The target is a tail assembly chaperone from Gordonia.

Target sequence: MAKHIITPADSPDVQVEFEIPRAGKAPLEFTVPRIDYSADFEKRLADWAGERMKVTQDGDGADVVPDPISDREAIIAQLRIAGNLKAATVKQIETLTNGELNQIYGIWTEQSKVTVGESEASDS

Starting nanobody, numbered sequentially along the chain: EVKLVESGGGLVQPGGSLRLSCAASGSISSMKRMGWYRQTPGKQRDLVADISSAGIAFYGDSVKGRFTISRDNTKNTVYLQMNSLKPEDTAVYYCYGYDSDDDYYWGQGTQVTVSS

Modelled complex:
Amino acid sequence: MAKHIITPADSPDVQVEFEIPRAGKAPLEFTVPRIDYSADFEKRLADWAGERMKVTQDGDGADVVPDPISDREAIIAQLRIAGNLKAATVKQIETLTNGELNQIYGIWTEQSKVTVGESEASDS
Amino acid sequence: EVKLVESGGGLVQPGGSLRLSCAASGSISSMKRMGWYRQTPGKQRDLVADISSAGIAFYGDSVKGRFTISRDNTKNTVYLQMNSLKPEDTAVYYCYGYDSDDDYYWGQGTQVTVSS
């Protein structure tokens, strides 16, 4: 009777690797696991978003609502959390254009096979 | 002037479902983000869910997996499908919008009560 072998979360088979060429420099490289292989990703993202969007009060008791999360910030936060990326890597990612970030996010979500119900609320 | 109009609140038994909607009306700019906060007595508002015009959504920890936010960009309308409701979800739910001029807009709030 054969055992069924499961792909573990640290397998290279479930890592998504990115390389962004840079003129006159070493390319920016980093790796993020597929979403469904990132431990506690949904909870960690919700914890971050809840703290980031926490409504506070000023000294007069009026609500202070933080600036909303831009799509740029949202993409970077998801990559950082899913990949447990080091601060130095995140700083390099923060230098990328929105076009580069949108490509990375599109590839990552497609390769994660998370098409509708990942962190999204609607079909596109 | 921009107004946010909420609907869909009410009384439901534990385990039940509700669907909230919120439409921006009046003279509107495109909303960068729309969503909901909720508030229980004696507490500050907490994020329930929001979604950008590009479809990037966030959920509060207590609602993930049970609530789904969606958006119709052509109508600047956002929907919140709430499933598997618990008594802890009892709150006033406030729709919000954040427009291209960096102005916040809030709805009047709609009561959701989860009780047997």

All structures and binding outcomes described here are computed, and none has been measured.

With R33->K and F58->G, the predicted affinity of the binder for the target falls sharply. In the parent, the best design so far, R33 of CDR1 forms a salt bridge with target D71, hydrogen-bonds to the backbone of I69 and lies against P68. F58 of CDR2 rests on a hydrophobic patch formed by target L45, W48, A49, I69 and A74. The variant cannot be placed reliably on the target. Lysine keeps the charge but offers fewer hydrogen bonds than arginine, and glycine leaves the patch uncovered, so either edit could be responsible.

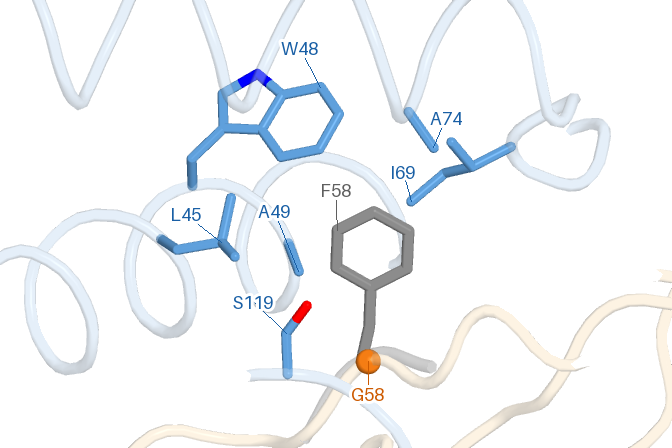
F58->G near target L45, W48, A49, I69 and A74, with the variant laid onto the parent's pose, the old side chain gray, the new residue orange and target residues blue. The close-ups each come from a single predicted structure, whose polar contacts are dashed; some don't hold up in repeat predictions, and the text doesn't count them.

Once I51->L and S52->R are made in CDR2, the binder is expected to grip the target far more loosely than the parent does. Binder I51 has no consistent contact, whereas S52 hydrogen-bonds to target D71. Arginine might seem a natural partner for an aspartate, yet no dependable binding mode emerges. Its long side chain may not fit where serine sits, although the edit at 51 cannot be excluded as a cause.

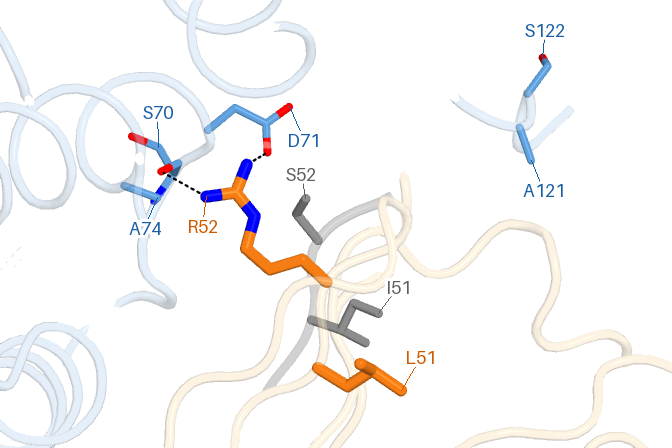
S52->R and I51->L, with target S70, D71, A74, A121 and S122.

If S52->Q and Y98->F are made, binding to the target is likely to be much poorer. Glutamine could in principle replace the serine's hydrogen bond to target D71, and phenylalanine retains the ring that Y98 of CDR3 lays against target P68. Nevertheless, the placement of the binder becomes uncertain. The extra length at 52 is a plausible cause, though it is not separated from the loss of the tyrosine hydroxyl.

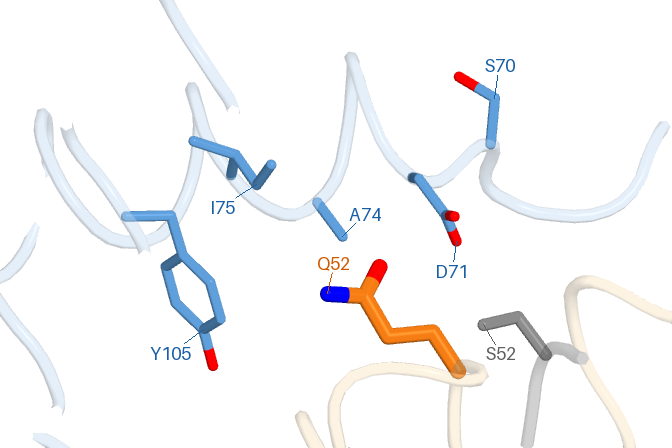
S52->Q, with target S70, D71, A74, I75 and Y105.

The binder bearing S52->Y is predicted to stick to the target far worse than the parent. Here a single edit, replacing the small hydrogen-bond donor beside target D71 with a bulky ring, is enough to leave no credible complex. Together with the arginine and glutamine variants, this suggests that the site has room only for a short side chain.

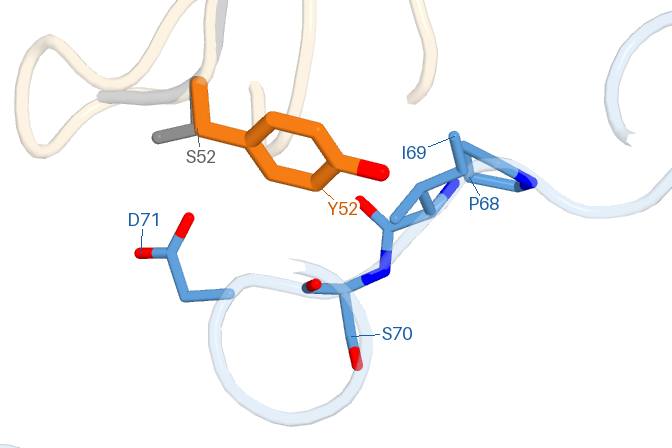
S52->Y near target P68, I69, S70 and D71, with the variant laid onto the parent's pose.

The predicted effect of A54->N and Y104->L on affinity is beneficial, and this variant becomes the parent. In CDR2, A54 only grazes target D71, whereas the amide of N54 gives that carboxylate another hydrogen bond. In CDR3, Y104 touches target P68 and hydrogen-bonds to the backbone of P66, while L104 instead lies against V65, a good nonpolar match. Binder Y98 takes over the bond to P66, and R33 loses its contact with P68. Either new pairing could account for the gain.

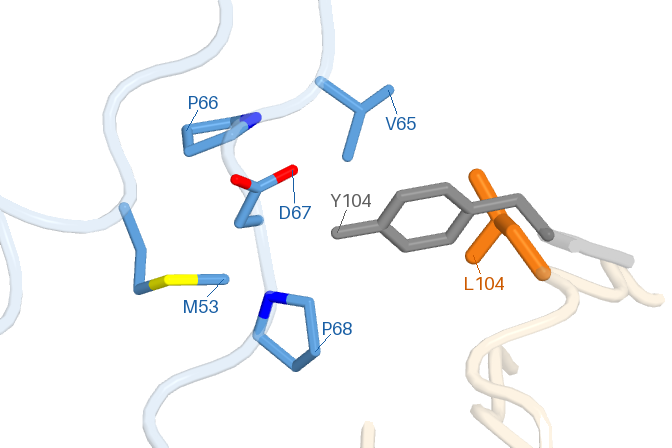
Y104->L, with target M53, V65, P66, D67 and P68.

With F58->H and Y98->L, modelled affinity drops steeply. No reliable arrangement of the two proteins is found. Histidine brings a polar ring to the hydrophobic patch around target L45 and W48, and leucine cannot make the tyrosine's hydrogen bond to target P66. Both are plausible costs, and their shares are unknown.

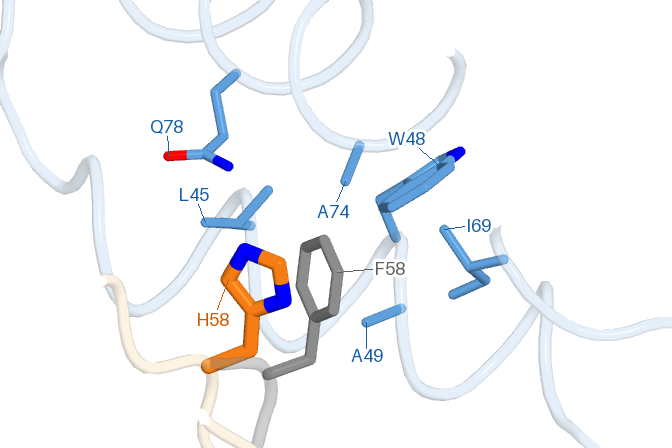
F58->H, with target L45, W48, A49, I69, A74 and Q78.

Once N54->K and Y98->R are made, the predicted grip on the target is much looser than the parent's. Binder K54 touches target D71 without retaining the asparagine's hydrogen bond, and bonds to target N102 instead. R98 reproduces both of the tyrosine's contacts, with the P66 backbone and with P68. The loss may therefore reflect the missing bond to D71, or a flexible charged chain being a poor substitute for a ring against proline.

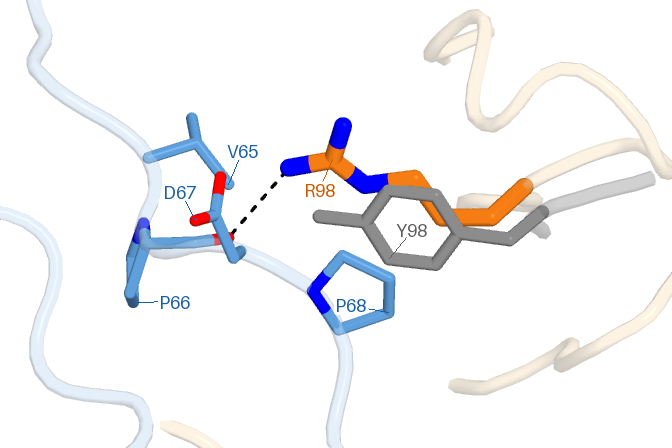
Y98->R, with target V65, P66, D67 and P68.

If A57->E and Y98->V are made, binding is likely to be far weaker. In CDR2, position 57 exchanges a glancing contact with target E120 for one with L45, so the new charge finds no partner. Binder V98 still meets target P68 but cannot bond to the P66 backbone, and its small side chain probably covers the proline less well.

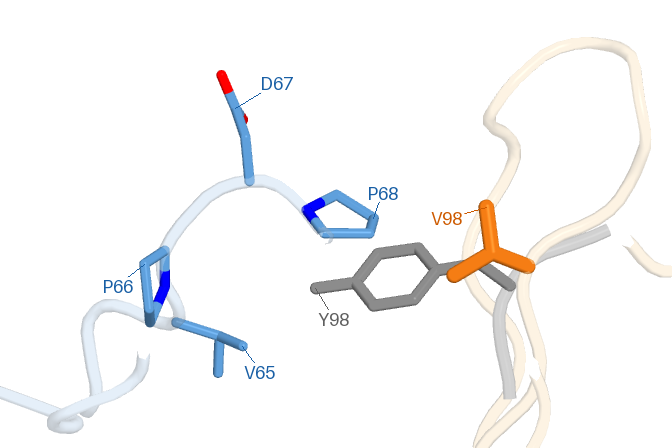
Y98->V, with target V65, P66, D67 and P68.

The binder bearing G55->A and Y98->V is expected to adhere much less well than the parent. G55 of CDR2 only brushes target A121, and alanine makes no lasting contact. V98 again keeps target P68 and loses the bond to P66. Two large losses sharing this valine cast suspicion on it, although replacing a loop glycine can also strain the backbone.

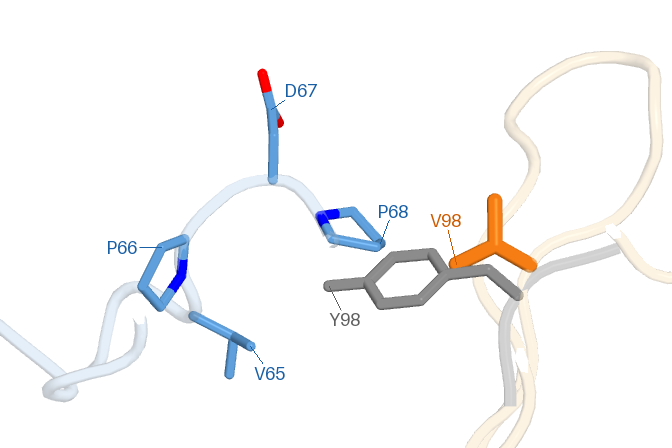
Y98->V in the variant that also carries G55->A, with target V65, P66, D67 and P68.

The computed effect of Y98->K on affinity is strongly detrimental. Lysine gives up both the contact with target P68 and the hydrogen bond to P66, and merely skims the acidic D67. Because this edit stands alone, it shows that position 98 matters in its own right. A nearby opposite charge apparently does not compensate for a ring seated on the target loop.

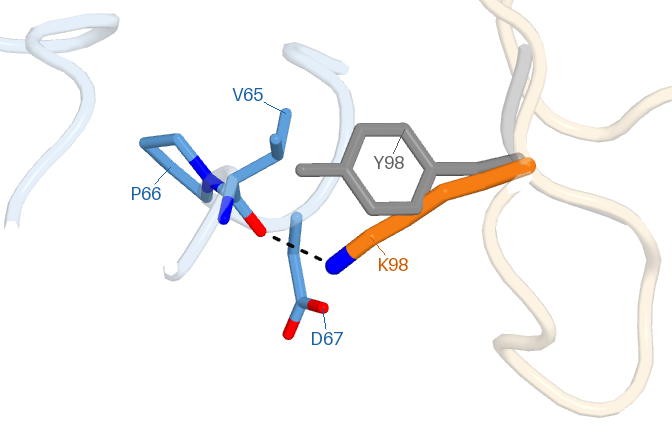
Y98->K near target V65, P66 and D67, with the parent laid onto the variant's pose.

With F58->V and Y98->L, predicted affinity is greatly reduced. Of the hydrophobic patch covered by the phenylalanine, binder V58 reaches only target A49. L98 stays on target P68 without bonding to P66, and a contact gained between binder I56 and target I75 does not offset these losses. Valine seems too short for the patch, though the edit at 98 may contribute as much.

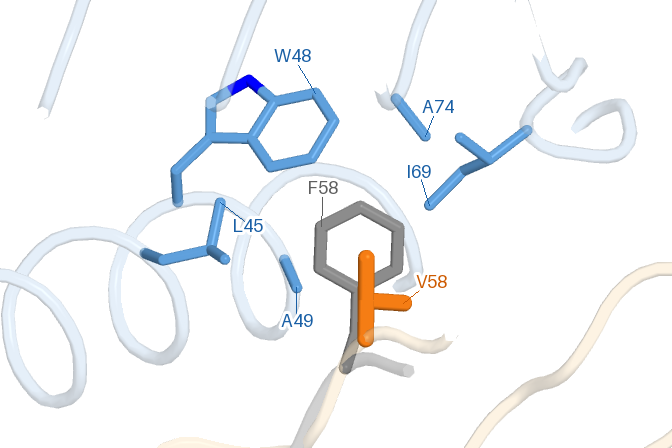
F58->V, with target L45, W48, A49, I69 and A74.

Once I51->N and F58->L are made, the binder is expected to hold the target more tightly than the parent does, and both edits are carried forward. Position 51 loses a contact with target A121 and makes no steady new one. Binder L58 retains target L45, W48, A49 and I69, giving up only A74, while binder D50 now meets target M53 and I56 meets I75. Leucine has more reach than valine and may let neighbouring residues settle closer than phenylalanine does, but neither edit can be credited alone.

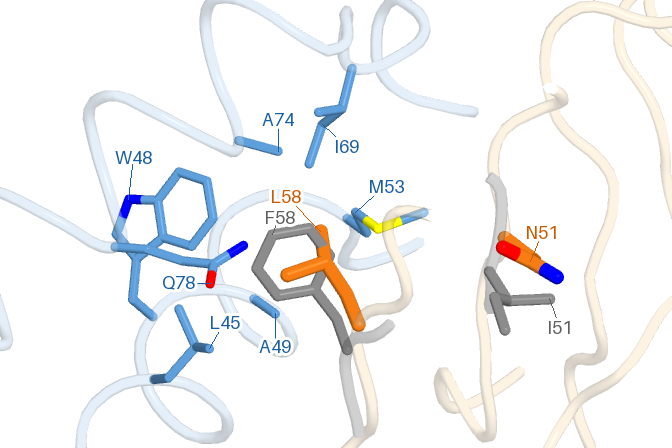
F58->L and I51->N, with target L45, W48, A49, M53, I69, A74 and Q78.

If A57->I is made, binding is likely to be better, and the variant becomes the new parent. Binder A57 has no stable contact, and isoleucine only grazes target Q78, so the contacts do not explain the gain. A β-branched residue might steady the local backbone. Binder Y98 also loses its hydrogen bond to target P66, which suggests that this bond is dispensable and that the tyrosine's value lies more in its fit against P68.

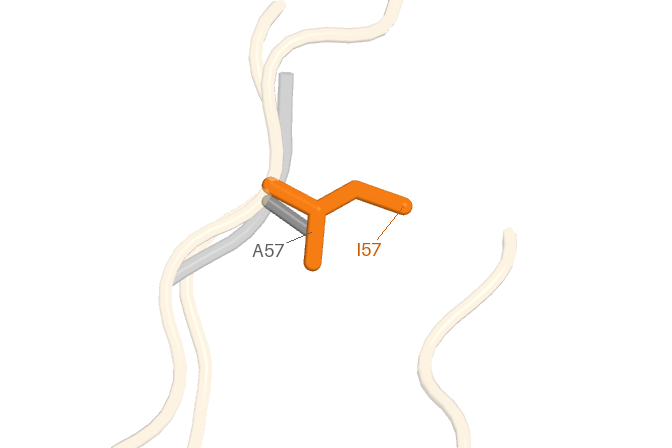
A57->I, with no target residue close enough to be drawn.

The binder bearing L58->M and Y98->N is predicted to bind far worse than the parent. In this parent L58 rests on target L45 and A49; methionine keeps both and extends to A74 and Q78. N98 still touches target P68, and binder Y37 gains a contact with target M53. However, binder Q44, D50 and D102 lose their contacts with target T56, M53 and P68, respectively. A small polar amide may support the target loop poorly, and the wider reach of methionine does not rescue the pair.

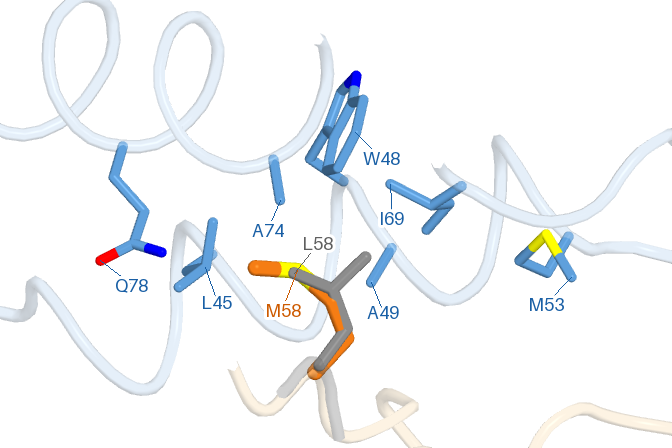
L58->M, with target L45, W48, A49, M53, I69, A74 and Q78.

The expected effect of N54->S and I56->N on affinity is severely detrimental. Serine preserves the hydrogen bond to target D71. By contrast, I56 of CDR2 sits against target D71, I75 and Y105, whereas N56 leaves I75 and only brushes D71, Q78 and Y105. Binder D50 also parts from target M53, although Y98 regains its bond to P66 and W106 meets V65. The loss of hydrophobic contact at 56 is the likelier cause, though it is not isolated.

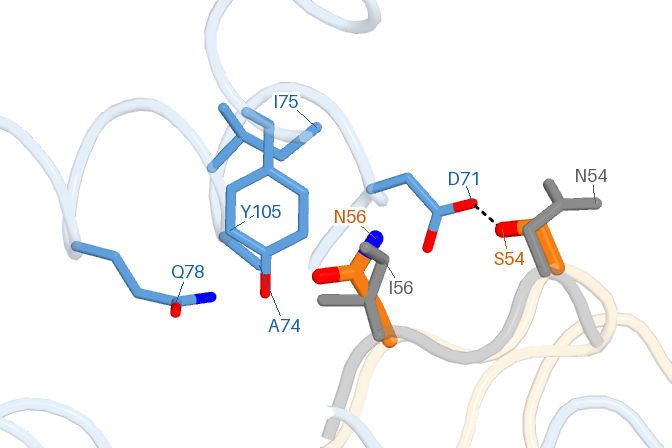
I56->N and N54->S, with target D71, A74, I75, Q78 and Y105.

With L104->I, predicted affinity stays about where it was, and the parent is retained. Both isomers lie against target V65, so this contact appears to tolerate either branching pattern in an aliphatic side chain of this size.

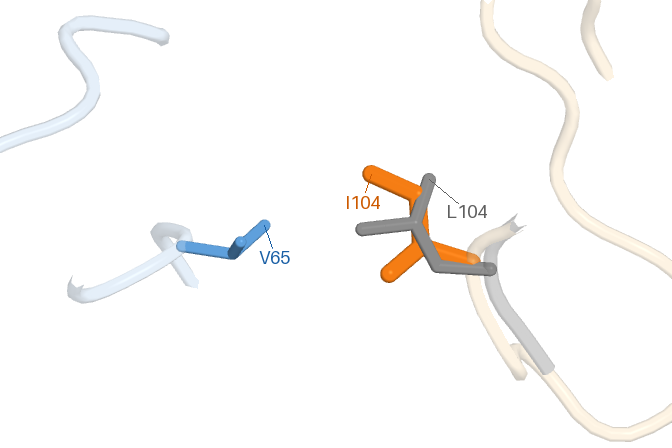
L104->I, with target V65.

Once Y98->V and L104->S are made, the modelled grip is looser than the parent's. V98 remains on target P68, but the small, polar S104 no longer holds V65. Binder W106 gains contacts with target V55 and V65, and D61 with A46, which may cushion the loss. The decline is milder than in the earlier Y98->V variants, so their large losses may owe something to the accompanying edits or to the different parent.

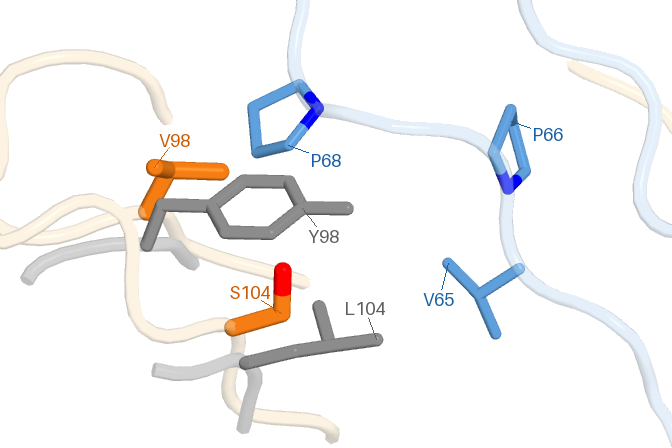
Y98->V and L104->S, with target V65, P66 and P68.

If S52->M and L58->K are made, binding is likely to be very much poorer. The binder has no well-defined position on the target. Methionine removes the hydrogen bond to target D71 and again enlarges position 52, while lysine brings a charge to the nonpolar L45 and A49. Either could be sufficient.

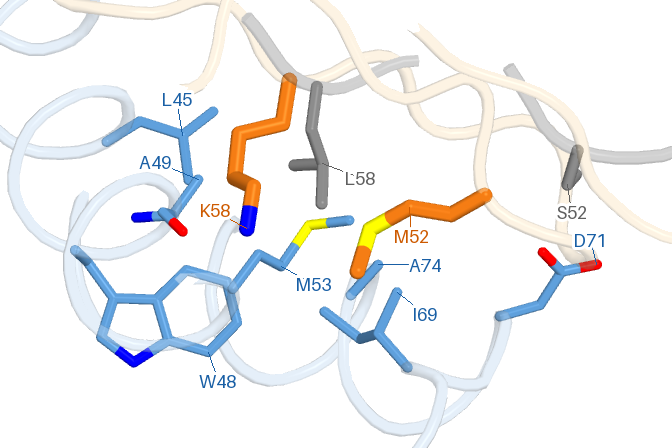
L58->K and S52->M near target L45, W48, A49, M53, I69, D71 and A74, with the variant laid onto the parent's pose.

The best design overall carries I51->N, A54->N, A57->I, F58->L and Y104->L. It is predicted to bind far better than the starting nanobody, and its interface is modelled with confidence.

Final sequence: EVKLVESGGGLVQPGGSLRLSCAASGSISSMKRMGWYRQTPGKQRDLVADNSSNGIILYGDSVKGRFTISRDNTKNTVYLQMNSLKPEDTAVYYCYGYDSDDDLYWGQGTQVTVSS

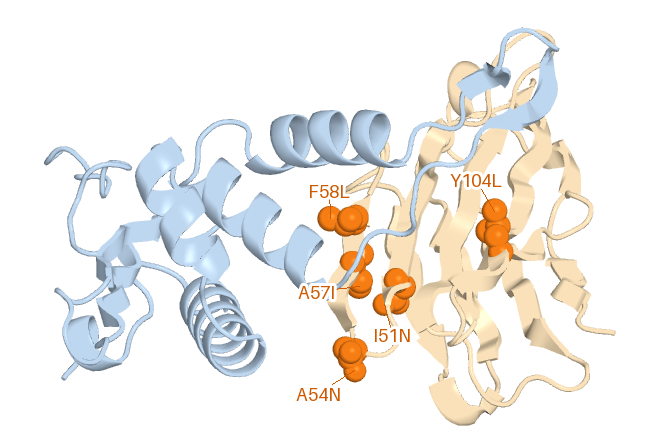
The whole final complex, with the target pale blue, the binder pale orange and the side chains that differ from the start as orange spheres.

The predictions favor a binder that surrounds target D71 with polar partners: a salt bridge from R33 and hydrogen bonds from a small S52 and from N54. Beside these they favor hydrophobic side chains, with isoleucine at binder 56 against target I75 and Y105, and leucine, or the original phenylalanine, at 58 against L45 and A49. Isoleucine at 57 helps for reasons the contacts leave open. On the target loop, the preference is for tyrosine at binder 98 against P68 and leucine or isoleucine at 104 against V65. Framework residues Y37, R45 and L47, never edited, complete the interface across target A49, M53 and V55.

The predictions disfavor larger side chains at binder 52 and lysine at 98, each shown by a single edit. Less certainly, since the edits come in pairs, they disfavor any other replacement of Y98, small, polar or charged residues at 58, and polar residues at 56 or 104. They also give no support to adding a long positive side chain simply because a target aspartate lies nearby.